Q: The target is UPF0102 protein UZ11_BCD004000653 from Bacteroidota, possibly just one domain of it: MKSNRLIGEKGESIACQYLIEHGYTLLERNWTVGHKEIDIICKDDDLYVFVEVKTRKVLKQGLPEESISEQKIKSVTDAALIFLEDKKYKDIRFDVISIILKNESQFELLHIKDAFY

The starting binder is a nanobody: EVQLLESGGGLVQAGDSLRLSCAASGRTFSISIMGWFRQAPGKEREFVAAILLIFGTTYYADSVKGRFTISRDNAKNTVYLQMNSLKPEDTAIYYCAAAPFPSNGGSFPPEEFGYWGQGTQVTVSS

The two are predicted to dock like this:
């Protein structure tokens, strides 16, 4: 019916490829604990990075980039702490990768490091 | 939903070159990596080369580095394997493979590829 899942899957594929290209080590995709989900978990050297991927298509109206709700921030941060329970780490970072799909082969990507805490 | 069609195989002499092609059709929007595996008689399927379709990062098995080059033409949804300085030990069925997401750590186990072509025979005589 609607292709929102397909658009999201494309955005996550682009984000994963971007992170690999920029030297990150991918750990998990769509990691779930209870009802909480983290789109991508990766490492930049020893730094754990939790990434929220936001994807949309360019439409006639071309909506501007939206902020992440406080409820989503809490959900992601709670999930990250559960992921880290059995791991040694010094610091963590929460990023957003925002993707606008222009057509089948063109996109714009913005990687916002340290986007929330 | 993704179909892969290989072409370009054949019989060549040691030292020759050959170019394999793999055209992808169907839900190509959903794949992010394409690559080549090969299987010699009585042996397990082994990784040869792979390419990330959006950013173009390439990976090669040690046995083919410097001799084989993987490339892509996204407008045609096609991936190529240029095989130079072929040796008799390169004789195998070559399979195109694709997956929706790249593997962690640059590992390419065949189990993580969900789409496969039918294979094309490459035979290198001495």
């Amino acid at each position: 019916m609607k292709s929102n899942r397909l658009i999201g899957e494309k955005g996550e594929s682009i984000a994963c490829q971007y992170l690999i290209e920029h030297g990150y080590t991918l750990l998990e995709r769509n990691w779930t604990v209870g009802h909480k989900e983290i789109d991508i978990i990766c490492k930049d050297d020893d730094l754990y990075v939790f990434v929220e991927v936001k994807t949309r298509k360019v439409l006639k109206q071309g909506l501007p980039e939206e902020s992440i709700s406080e409820q989503k921030i809490k959900s992601v941060t709670d999930a990250a702490l559960i992921f880290l329970e059995d791991k040694k780490y010094k610091d963590i970072r929460f990023d957003v990768i925002s993707i606008i799909l222009k057509n089948e082969s063109q996109f714009e990507l913005l990687h916002i490091k340290d986007a929330f805490y | 939903e993704v179909q892969l069609l290989e072409s370009g195989g054949g019989l060549v002499q040691a030292g020759d070159s050959l170019r394999l092609s793999c055209a992808a059709s169907g839900r190509t929007f959903s794949i992010s990596i394409m690559g080549w595996f090969r299987q010699a008689p009585g042996k397990e399927r082994e990784f040869v080369a792979a390419i990330l379709l959006i950013f173009g990062t390439t990976y090669y098995a040690d046995s083919v580095k410097g001799r084989f080059t993987i490339s892509r033409d996204n407008a045609k949804n096609t991936v190529y394997l240029q095989m130079n300085s072929l040796k008799p030990e390169d004789t195998a069925i070559y399979y195109c493979a694709a997956a929706p997401f790249p593997s962690n750590g640059g590992s390419f186990p065949p189990e993580e590829f969900g789409y496969w072509g039918q294979g094309t025979q490459v035979t290198v005589s001495s």

Where do they meet?

A: Mainly along the target's helical stretch from L6 to E21, and at its strand residues L26 and R29. All three binder loops, CDR1 to CDR3, take part. Numbering is sequential along each chain, with no antibody scheme. Every structure and outcome here is a computer prediction, not a measurement.

Q: In the binder, CDR1's S32 rests on target Q17, and CDR3's F101 on target E12, S13 and R29. Is S32->R with F101->I expected to increase affinity?

A: No; a decrease is expected, so the starting design remains the current lead. The candidate has no reliable pose. Arginine may crowd the helix, but either mutation could be responsible.

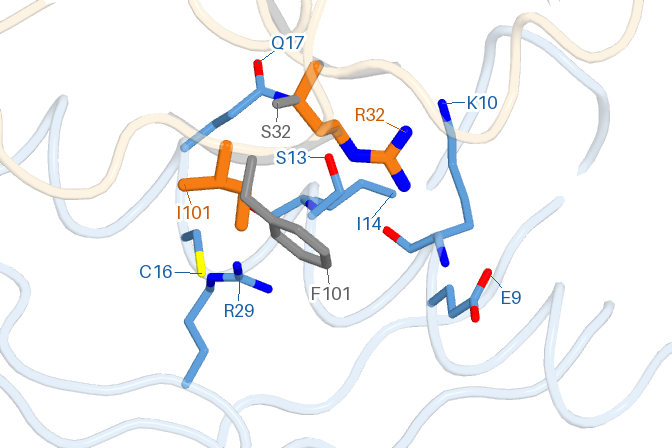
S32->R and F101->I on the earlier pose near target S13, Q17 and R29, with old side chains gray, new ones orange and target residues blue. Dashes in these pictures mark polar contacts in a single prediction; the description keeps to bonds found in a majority of the models.

Q: CDR2's I54 lies against target I14, Q17 and F107, while CDR3's P100 grazes target S13. Would you keep I54->K with P100->I, or drop it?

A: Drop it; predicted binding suffers, and its placement is uncertain. A charged lysine may be a poor partner for the hydrophobic target I14 and F107.

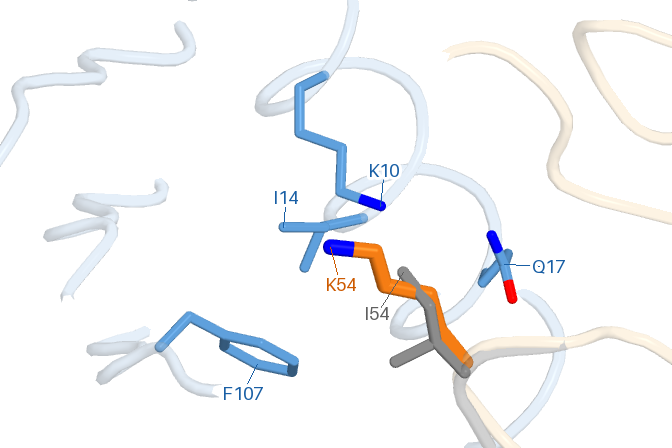
I54->K on the earlier pose, near target K10, I14, Q17 and F107.

Q: CDR1's I31 has no stable contact. Would I31->L, paired with P100->D at the proline grazing target S13, outcompete the current lead?

A: Yes, it is predicted to, and both mutations carry forward. L31 only brushes target S13 and Q17, D100 has no lasting contact, and binder F101 leaves target S13. These contacts don't explain the gain.

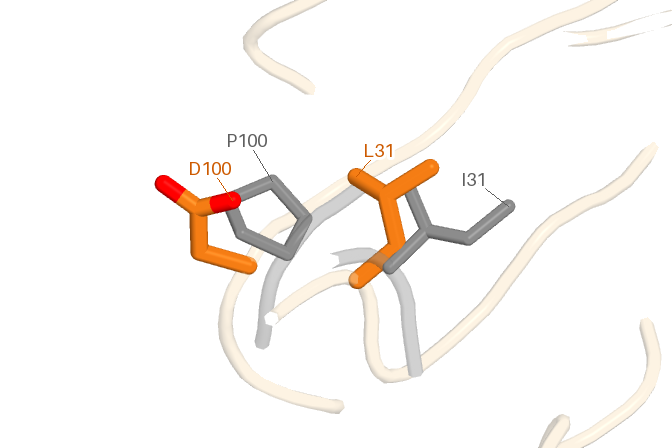
I31->L and P100->D in the binder.

Q: Beside that lightly touching L31, binder S32 now hydrogen-bonds to target S13 and Q17. Should L31->I with S32->K raise affinity?

A: No; a large decrease is expected, with no dependable pose. Lysine probably cannot reproduce serine's close hydrogen bonding, though reverting position 31 may also cost something.

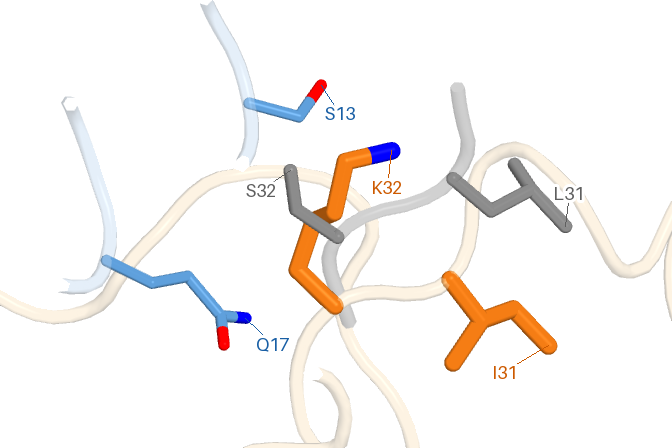
L31->I and S32->K beside target S13 and Q17.

Q: Binder D100 has no steady partner, and F101 sits against target C16 and R29. Keep or drop D100->G with F101->H?

A: Drop it; modelled binding suffers badly. No pose is trustworthy enough to show why, although glycine might loosen the loop.

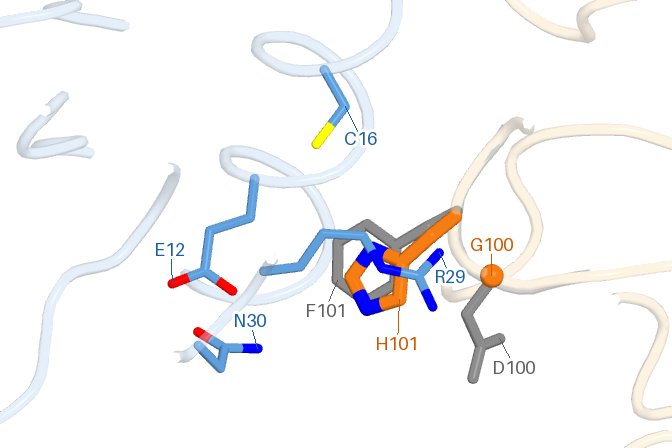
D100->G and F101->H on the earlier pose, near target E12, C16 and R29.

Q: CDR2's F55 covers target Q17, Y18, E21 and F107, and CDR3's S103 skims target I20. Would F55->G with S103->D beat the current lead?

A: No, it is predicted to lose heavily, and it finds no convincing placement. Removing the ring plausibly strips away a broad packing surface.

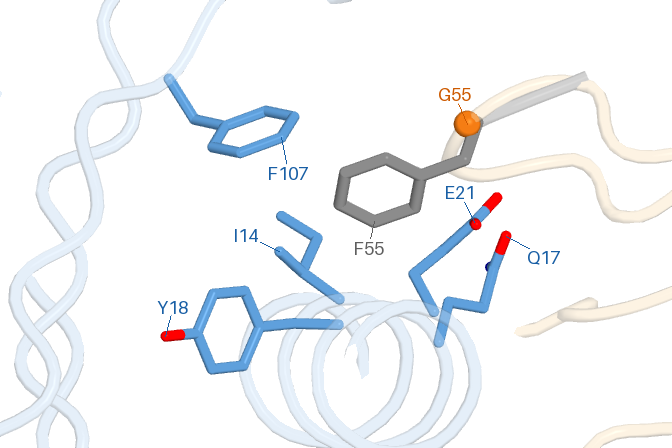
F55->G on the earlier pose, facing target Q17, Y18, E21 and F107.

Q: Suppose F55->G comes instead with T57->I, replacing a CDR2 threonine that hydrogen-bonds to target E21. Is higher affinity expected?

A: No; a large drop is expected, again without a reliable pose. Isoleucine has no hydroxyl for that bond. The shared glycine is the natural suspect in both candidates, but it never appears alone.

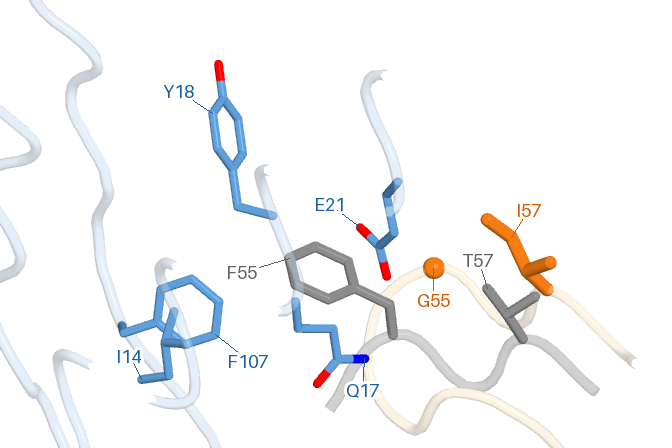
F55->G and T57->I near target Q17, Y18, E21 and F107.

Q: CDR1's I33 makes no consistent contact with the target. Would you keep I33->Q?

A: Keep it; predicted binding improves, making this the current lead. Q33 has no stable contact either, but binder F29 gains packing against target I7. The effect may be indirect, through the way the loop sits.

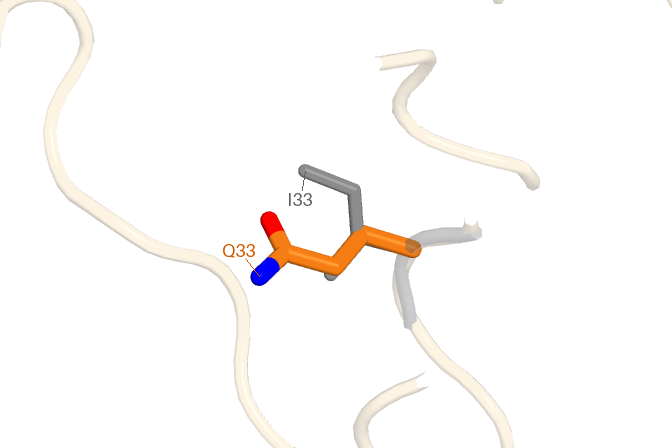
I33->Q in the binder.

Q: CDR1's S30 leans on target E9. Binder I54 packs against target I14, Q17 and F107, with a backbone hydrogen bond to that glutamine. Would S30->T with I54->T outcompete the current lead?

A: Yes, the prediction is that it would, so both are retained. T30 reaches target E9 and K10. T54 keeps target I14, F107 and the backbone bond, and adds another hydrogen bond to target Q17. Binder L53 gains a backbone bond to that glutamine as binder S32 loses one, and binder P102 reaches target L26. Threonine's methyl and hydroxyl seem suited to the partly greasy, partly polar patch facing position 54, though either mutation could supply the gain.

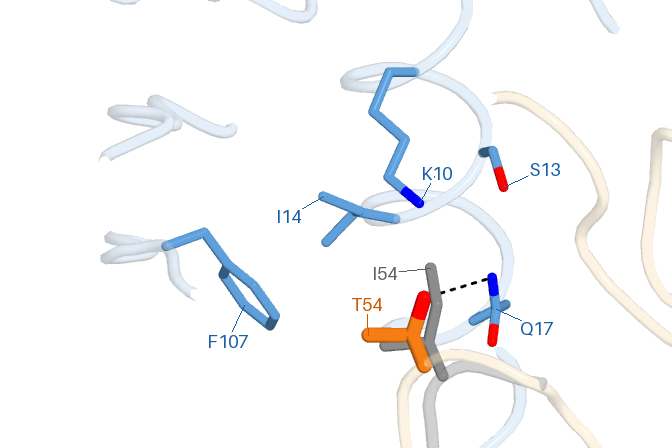
I54->T among target I14, Q17 and F107.

Q: Binder L31 brushes target S13 and Q17. CDR3's N104 touches target I20, T25 and L26, bonding to that leucine's backbone. Is L31->I with N104->S expected to strengthen binding?

A: No; weaker binding is expected. I31 has no steady contact. S104 preserves the bond but packs only against target L26, and binder S32 loses its bond to target S13. Despite some new packing elsewhere, the smaller serine may cover too little, or the reversion may shift CDR1.

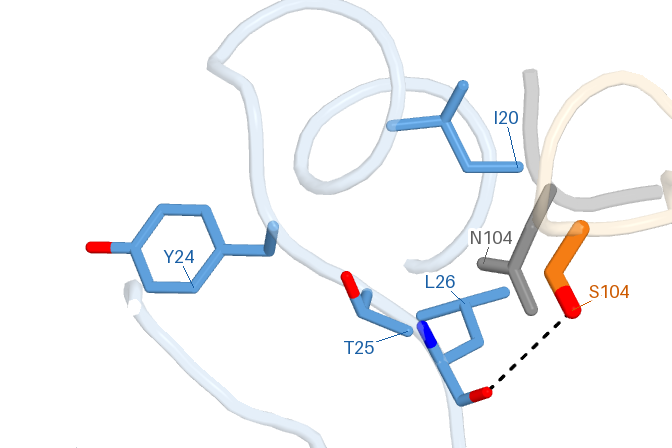
N104->S beside target I20, T25 and L26.

Q: Binder T30 lies on target E9 and K10, while binder S32 bonds to target S13 and rests on target Q17. Keep or drop T30->E with S32->P?

A: Drop it; computed binding suffers. E30 holds its packing and adds a backbone bond to target S13, while P32 retains only the packing on target Q17. Losing serine's hydroxyl, or placing an acid near target E9, could be the cost.

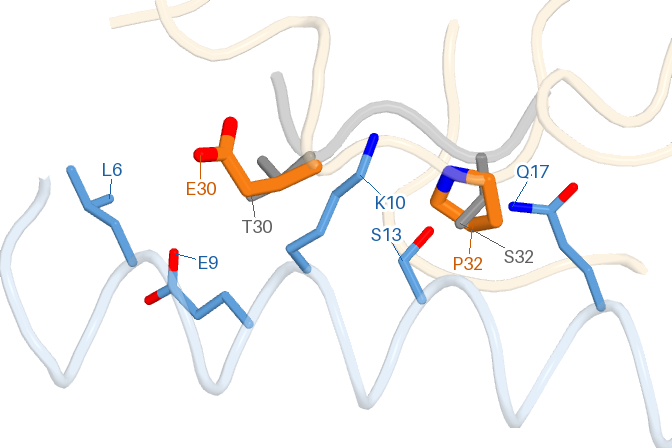
T30->E and S32->P near target E9, K10, S13 and Q17.

Q: What about L31->F alone, at the leucine skimming target S13 and Q17? Would it win against the current lead?

A: No, it is predicted to lose. F31 finds no lasting contact, binder F29 loses a backbone bond to target K10, and binder T30 and T54 come off target E9 and I14, respectively. The bulky ring probably unsettles its neighbours.

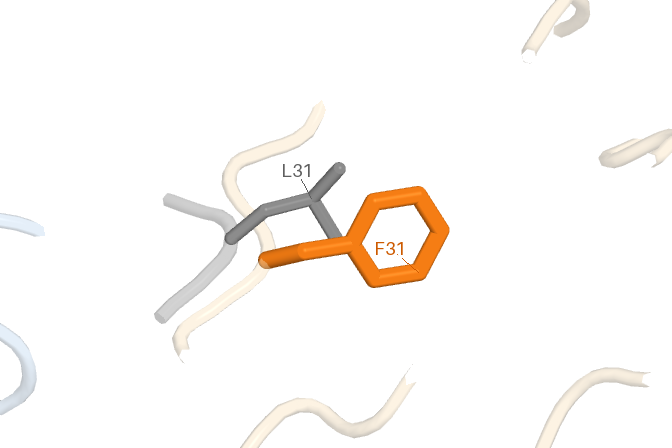
L31->F in the binder.

Q: In CDR3, F101 now rests only on target R29, and G105 just reaches target I20. Should F101->T with G105->K increase affinity?

A: Yes, an increase is expected, and this becomes the current lead. T101 both packs against target R29 and hydrogen-bonds to it. K105 lies along target I20 and bonds to its backbone. A hydroxyl suits arginine, and lysine offers a hydrocarbon stem with a hydrogen-bond donor at its tip, so either or both may help.

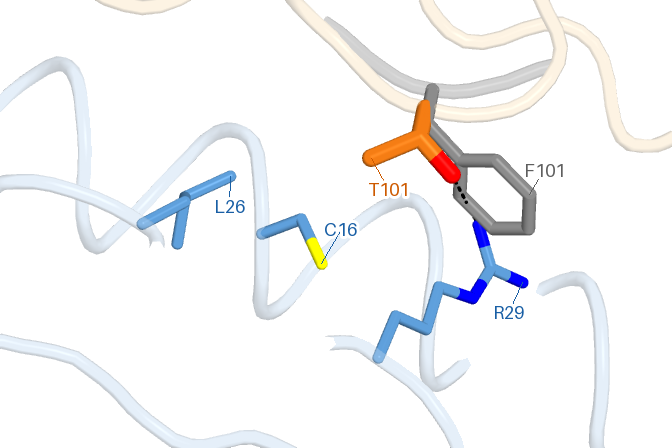
F101->T near target C16, L26 and R29.

Q: Binder T54 touches target I14 and F107 and bonds twice to target Q17. Would you keep T54->S?

A: Either way; predicted binding hardly shifts, so threonine stays. S54 keeps both bonds and the contact with target F107. It gives up target I14, which binder F55 picks up, perhaps compensating for the missing methyl.

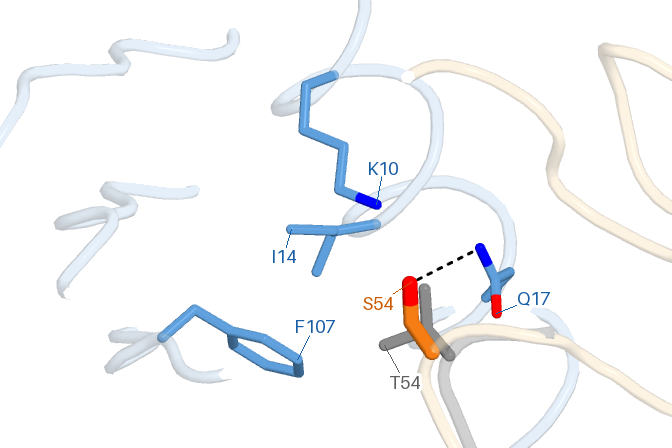
T54->S among target I14, Q17 and F107.

Q: CDR2's L53 makes a backbone bond to target Q17. Binder N104 spans target I20, T25 and L26, bonding to the strand's backbone. Would L53->M with N104->M outcompete the current lead?

A: No, it is predicted to lose by a wide margin. M53 keeps its bond, but M104 lies on target L26, L27 and E28 without one. Among other changes, binder D100 loses a backbone bond to target R29. Methionine's side chain cannot bond as asparagine's does, which may dislodge CDR3, though position 53 could contribute.

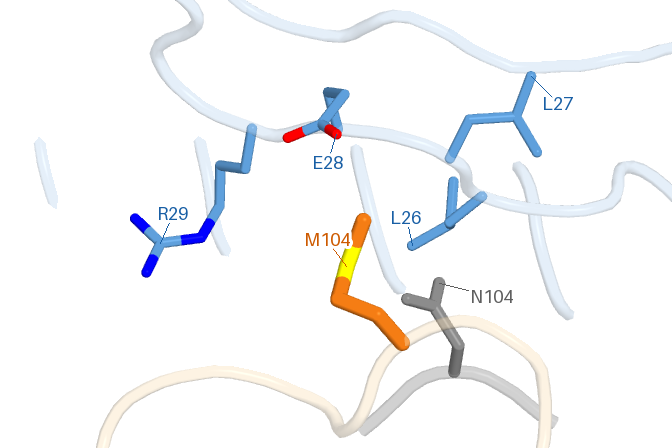
N104->M near target L26, L27 and E28, with the old binder laid onto the new pose.

Q: Binder S103 has only a glancing contact with target I20. Is S103->V expected to raise affinity?

A: No; little change is expected, and serine stays. V103 touches that residue just as lightly, so the position probably contributes little. Binder R27 also comes near the like-charged target R5, with no evident net cost.

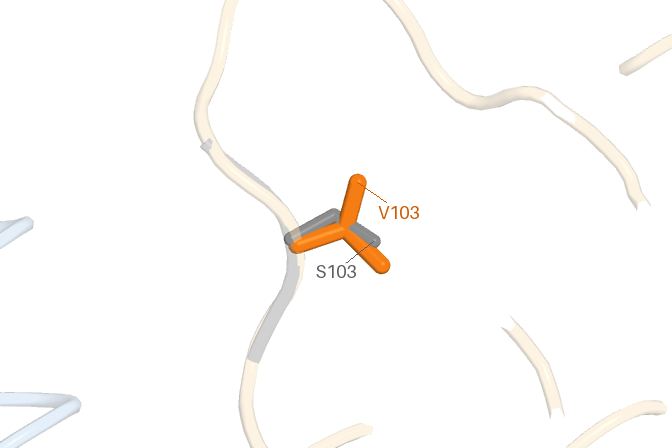
S103->V in the binder.

Q: Which design comes out best overall?

A: The one carrying S30->T, I31->L, I33->Q, I54->T, P100->D, F101->T and G105->K. It is predicted to bind far better than the start, with a confidently modelled interface: EVQLLESGGGLVQAGDSLRLSCAASGRTFTLSQMGWFRQAPGKEREFVAAILLTFGTTYYADSVKGRFTISRDNAKNTVYLQMNSLKPEDTAIYYCAAADTPSNKGSFPPEEFGYWGQGTQVTVSS

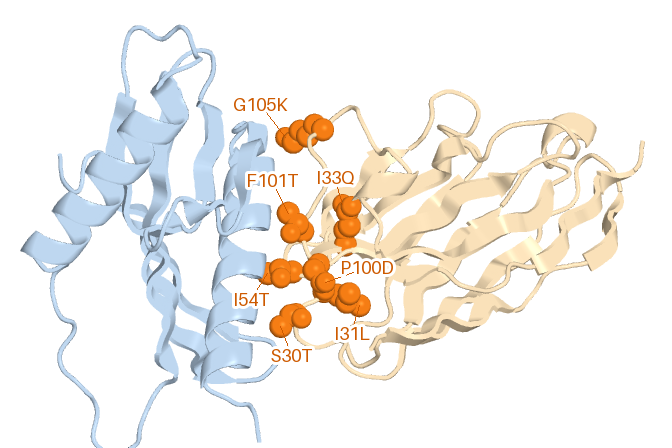
The final complex, with the target pale blue, the binder pale orange and side chains that differ from the start as orange spheres.

Q: What does this target want from a binder?

A: The predictions favor compact hydrogen-bonding side chains set among hydrophobic contacts. In CDR2, that means threonine or serine at 54 for target Q17, the ring of F55 over target Y18 and F107, and T57 for target E21. In CDR1, F29 and T30 cover the helix around target K10, R27 forms a salt bridge with target E9, and the small S32 bonds to target S13. Binder L31 and Q33 seem to help indirectly.

In CDR3, they favor P102 packed between target I20 and L26, and N104 bonded to the strand's backbone. Binder D100 and T101 engage target R29, while binder K105 holds target I20.

They disfavor phenylalanine at binder position 31. Long basic residues or proline at 32, lysine at 54, glycine at 55, and serine or methionine at 104 also look best avoided, though each of those warnings rests on paired mutations.